The target is a plasmid stabilization protein from Methylocystis.

Target sequence: MQLRRSARAEQDLIEIWNFIAGDNEAAADKVFDLPVAKSELIARNPALGRRRTELGDNVRSTLAGSWAVFYRVRADHVEILRYLHMRRRTPEIL

Starting binder sequence: SEEEKIRQQKLKQLKERLDKLEKRIKAAEKRLKQLEKEAEVLRKTGKAESQEGKDTKALIGEYNKFLKRLRKNYERLEKQYQEVLAQQ

All structures and binding effects described here are computed predictions, not measurements.

The first variant is K20Y/Y63D. In the starting binder, K20 on helix 1 forms a salt bridge with target D33, and Y63 on helix 2 rests against target I14. The predicted consequence for complex formation is a large loss. The variant cannot be placed reliably on the target, so its contacts are unknown. Losing either the charge pair or the aromatic packing could be responsible.

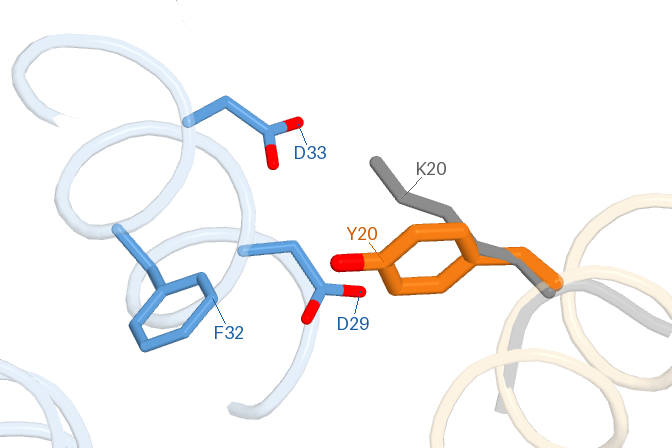
K20Y overlaid on the earlier pose near target D29, F32 and D33, with the old side chain gray, the new one orange and target residues blue. These views use one predicted model apiece and draw its polar contacts as dashes; the text counts only contacts that most of the models share.

Y63D alone replaces the ring that covers target I14. When it is introduced into the starting design, predicted binding declines. No dependable pose emerges, but a short, charged side chain is probably a poor neighbor for isoleucine. The milder loss suggests that K20Y adds its own cost in the double mutant.

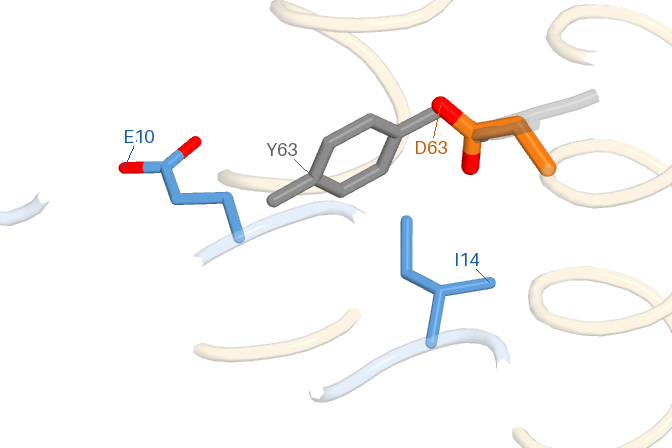
Y63D beside target E10 and I14.

L59M changes a helix 2 leucine that sits against target A7, E10 and Q11. With this mutation, contact with the target is expected to weaken. The binding mode becomes uncertain. Methionine is also hydrophobic, so the site may depend on the particular branched shape of leucine.

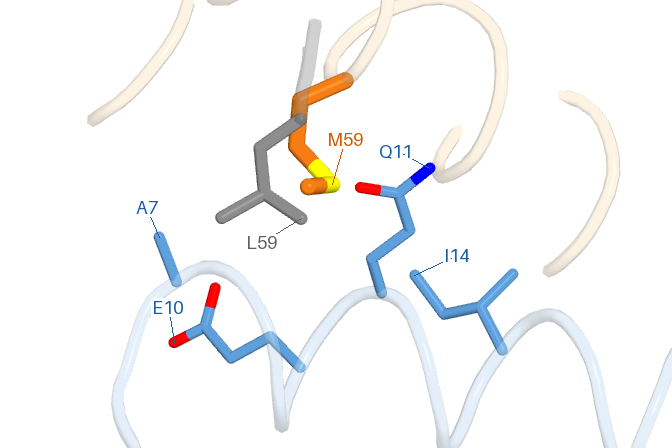
L59M among target A7, E10, Q11 and I14.

K20N/R31N/Y63W alters the helix 1 residues that pair with target D33 and E10, along with the tyrosine on target I14. Relative to the starting design, it is predicted to be a far poorer binder. Its placement is unresolved. Neutral asparagines cannot keep the salt bridges, and tryptophan may fit badly, but these effects cannot be separated.

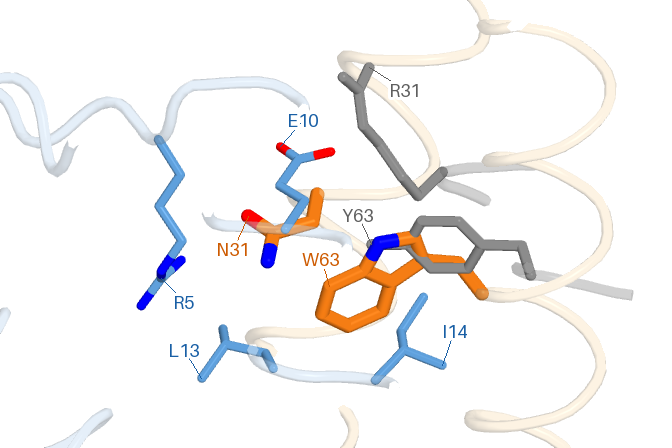
Y63W and R31N with target R5, E10, L13 and I14.

Next is R24V/R69L/L70Y. Binder R24 bridges to target D29 and D33 and lies against F32. Binder R69 and L70 both touch target W17, and R69 also hydrogen-bonds to target N18. The computed result for the complex is a large loss. There is no trustworthy pose to inspect. Removing an arginine from between acidic residues is a plausible cause, though the changes around W17 may contribute.

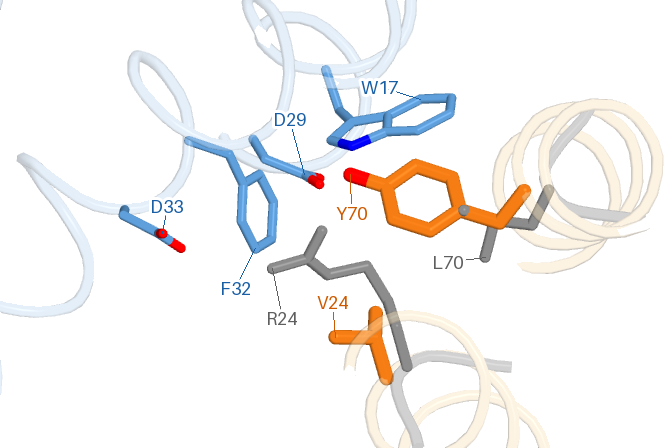
R24V and L70Y overlaid on the earlier pose, with target W17, D29, F32 and D33.

D55M/R76A changes both ends of the binding face of helix 2. Binder D55 only grazes target A7, while R76 forms a salt bridge with target E25 and a hydrogen bond to the backbone of target D23. Once the pair is introduced, modelled binding declines. The new contacts are uncertain. Alanine cannot replace the polar interactions of arginine, although a cost from D55M is also possible.

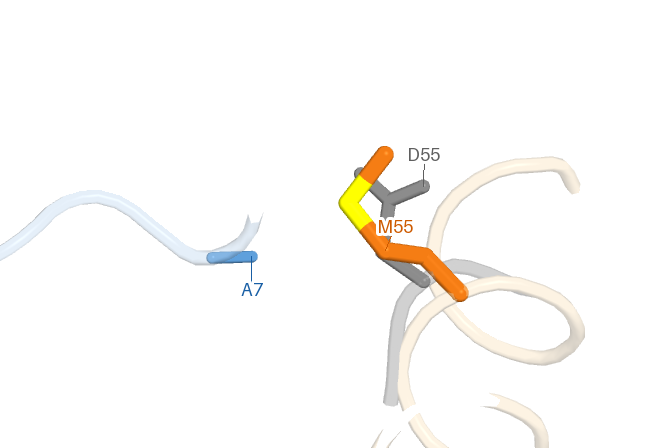
D55M next to target A7.

R17K/D55A/L59I involves the helix 1 arginine paired with target E25, the aspartate near target A7, and the leucine on target A7, E10 and Q11. With these mutations, contact with the target is predicted to weaken sharply. No clear binding mode remains. Even conservative swaps may matter here, since lysine has less reach than arginine and isoleucine branches closer to the backbone than leucine, but no mutation is isolated.

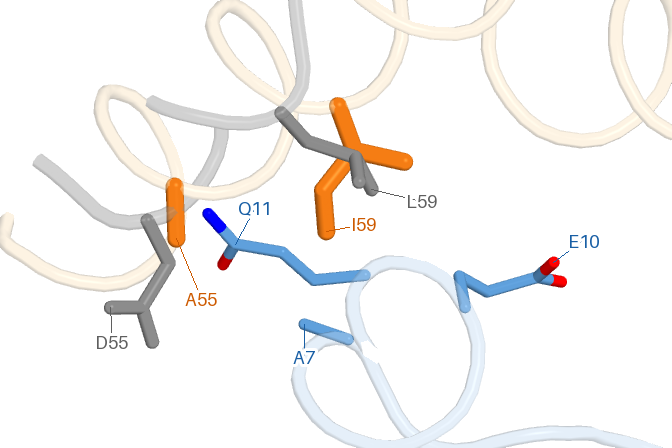
L59I and D55A with target A7, E10 and Q11.

In A58N/F66V, the original alanine just brushes target Q11, and the phenylalanine in the middle of helix 2 lies against target I14 and W17. Compared with the starting design, the pair makes a poorer predicted binder. The pose is unreliable. Valine may give up the ring's packing without offering a polar interaction in return, and both new residues are weaker helix formers.

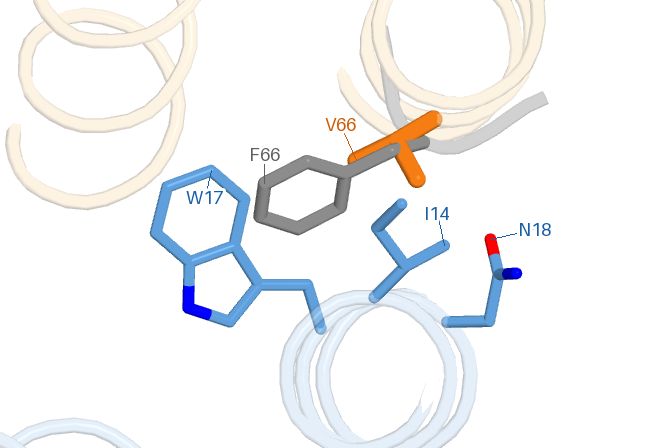
F66V near target I14, W17 and N18.

K65A/R69K changes a helix 2 lysine with no lasting target contact, and the arginine that lies on target W17 and N18 and hydrogen-bonds to the side chain and backbone of N18. The predicted effect on complex formation is a gain, making this the best design so far. Binder A65 also stays off the target, and K69 keeps only a hydrogen bond to N18, so the contacts do not explain the gain. Alanine may help stabilize the helix. Both mutations are carried forward.

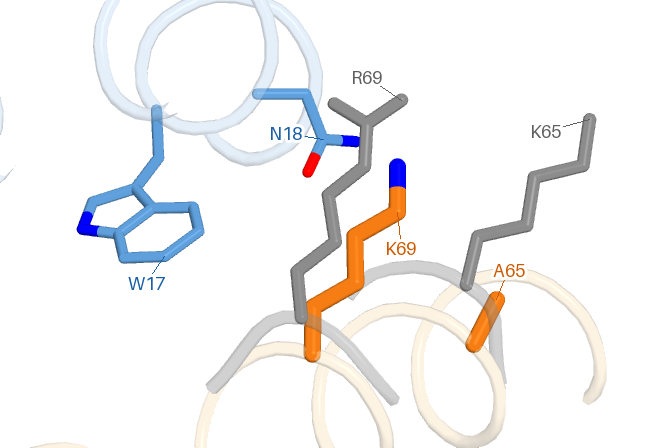
R69K and K65A with target W17 and N18.

K69W replaces the new lysine, which hydrogen-bonds to target N18. When it enters the best design so far, predicted binding falls steeply. The tryptophan cannot be located with confidence. Its broad, rigid ring may be hard to accommodate where a slender, flexible chain fits.

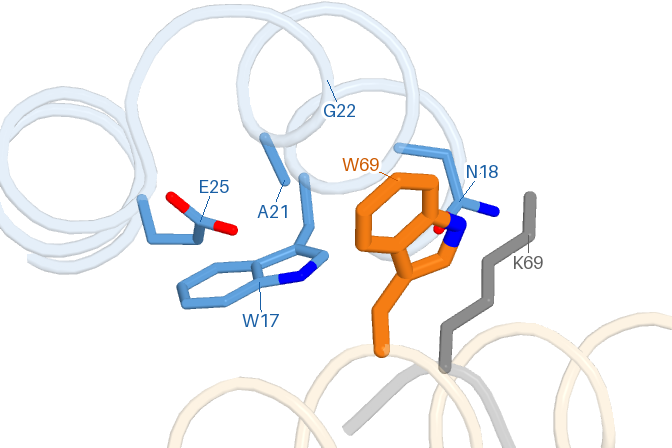
K69W with target W17, N18, A21, G22 and E25.

Y63V removes a tyrosine that, in the best design so far, both covers target I14 and hydrogen-bonds to target E10. With valine there, contact with the target is expected to weaken greatly. No settled pose results. Valine has no hydroxyl and probably too little reach. Together with Y63D, this suggests that a short side chain serves poorly here, whether charged or hydrophobic.

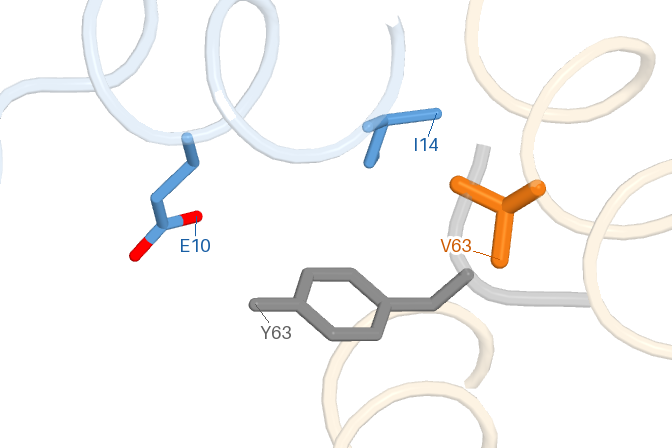
Y63V beside target E10 and I14.

E62H changes a helix 2 glutamate that only skims target Q11 and I14, and that in the starting model lies close to the like charge of target E15. Relative to the best design so far, it makes a far better predicted binder, and it is kept. H62 settles against Q11 and I14 and hydrogen-bonds to E15. Elsewhere, binder L21 now touches target E25, binder N73 bonds to the backbone of target G22, and binder K69 shifts its hydrogen bond to the backbone of target N18. The likely benefit is that a ring able to pack and donate a hydrogen bond replaces a negative charge facing an acidic surface.

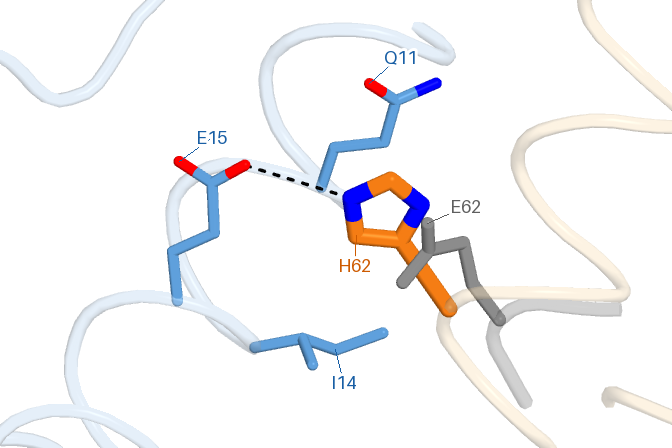
E62H with target Q11, I14 and E15.

L21F/L59P alters the helix 1 leucine against target E25 and the helix 2 leucine against target A7, E10 and Q11. For complex formation, the prediction is a large loss. The resulting interface is undetermined. Proline probably disrupts helix 2 as well as removing the leucine's packing, and phenylalanine may add crowding.

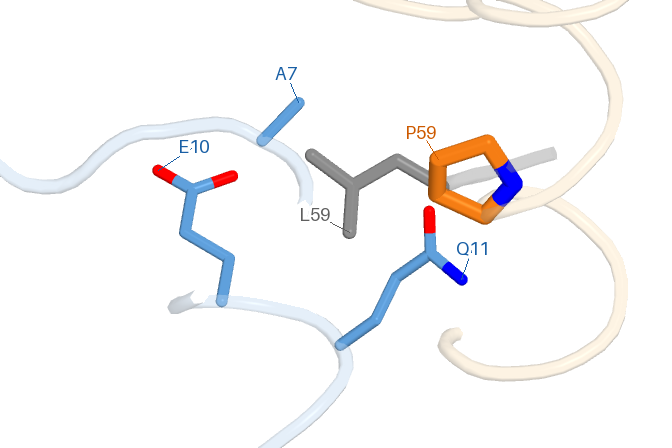
L59P near target A7, E10 and Q11.

K47G/F66N/K69M changes a loop lysine with no persistent target contact, the phenylalanine on target I14 and W17, and the lysine that touches target N18 and bonds to its backbone. When these are introduced, predicted binding improves, and all three are carried forward. N66 still packs against I14 and now hydrogen-bonds to N18. M69 lightly brushes target W17, N18, A21 and G22, while G47 makes no steady contact. Binder Y63 gains packing against target E10, and binder L77 loses its contact with target E25. Asparagine may take over the bond to N18 from position 69, which valine could not do, but the credit belongs to the set.

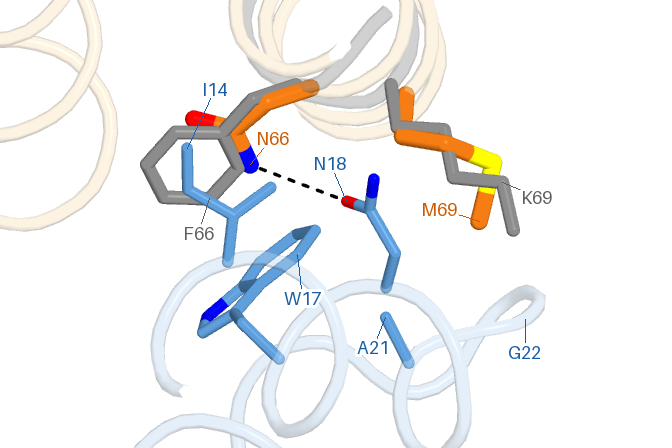
F66N and K69M with target I14, W17, N18, A21 and G22.

In K20H/R31H/L59Q, the original lysine lies along target D29 and pairs with D33, the arginine pairs with target E10, and the leucine covers target A7, E10 and Q11. With this set applied, contact with the target is predicted to weaken greatly. No reliable arrangement is found. Histidine is short and mostly neutral, so it probably cannot sustain the salt bridges, and glutamine makes a packing position polar.

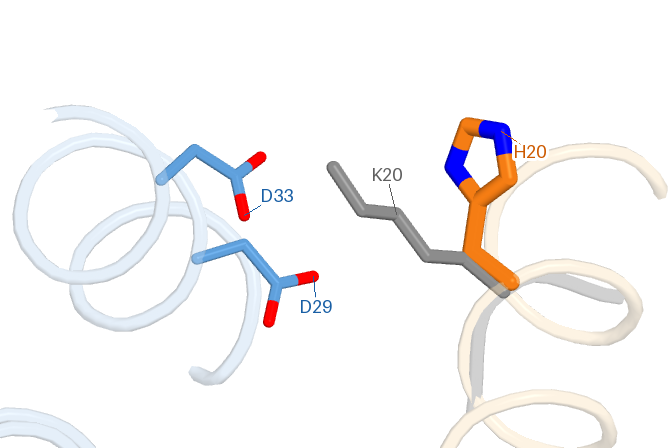
K20H overlaid on the earlier pose beside target D29 and D33.

L59M/H62F/N66F replaces that same leucine, the histidine that touches target Q11 and I14 and bonds to E15, and the asparagine that touches target I14 and bonds to N18. Against the best design so far, this is a much poorer binder in the prediction. Its contacts cannot be assigned. Phenylalanine can make neither hydrogen bond, and L59M is already unfavorable alone in the starting design, so the cost may be shared.

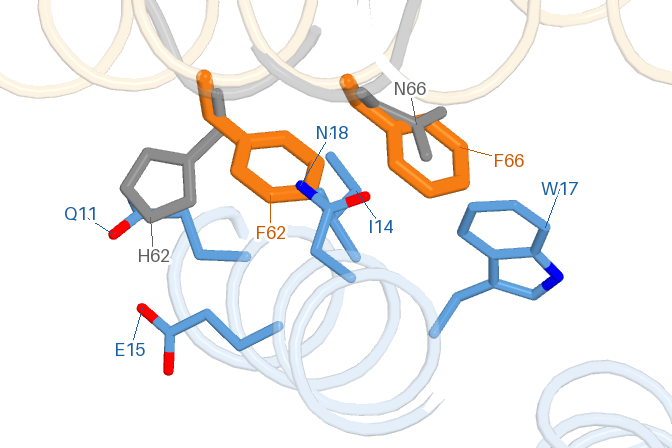
H62F and N66F overlaid on the earlier pose, with target Q11, I14, E15, W17 and N18.

The best design overall carries K47G/E62H/K65A/F66N/R69M relative to the start. It is predicted to bind far better than the starting design, and its interface is modelled with confidence.

Final sequence: SEEEKIRQQKLKQLKERLDKLEKRIKAAEKRLKQLEKEAEVLRKTGGAESQEGKDTKALIGHYNANLKMLRKNYERLEKQYQEVLAQQ

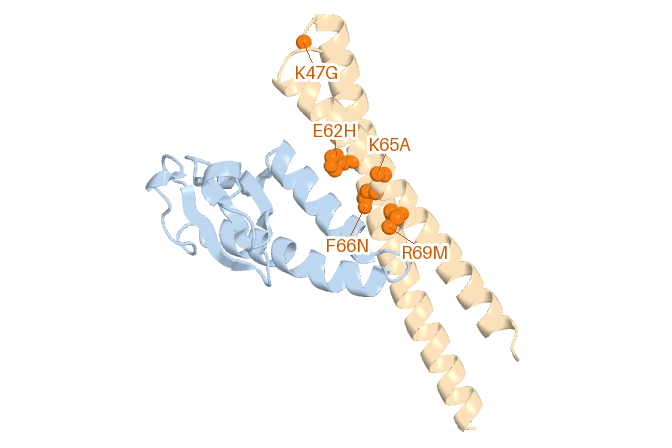
The whole final complex, with the target pale blue, the binder pale orange and the side chains that differ from the start as orange spheres.

The predictions favor a binder that meets this target's acidic residues with long, positive side chains: R17 and R76 at target E25, K20 at D33, R24 at D29 and D33, and R31 at E10. Every variant that changes one of these fares worse, although always alongside other mutations.

Along helix 2, they favor leucine at 59 against target A7, E10 and Q11, and tyrosine at 63 to cover target I14 and bond to E10. Histidine at 62, which packs and bonds to target E15, gives the clearest single gain. Single mutations support all three choices. Asparagine at 66, bonding to target N18, and a flexible methionine at 69 are supported only as part of a set. Binder L70 on target W17, and binder N73 and R76 on the backbone of the target's loop at G22 and D23, extend the modelled interface.

The predictions argue against acidic residues at binder positions 62 and 63, short side chains at 63, tryptophan at 69, stripping away the salt bridges, and even similar-looking replacements for L59.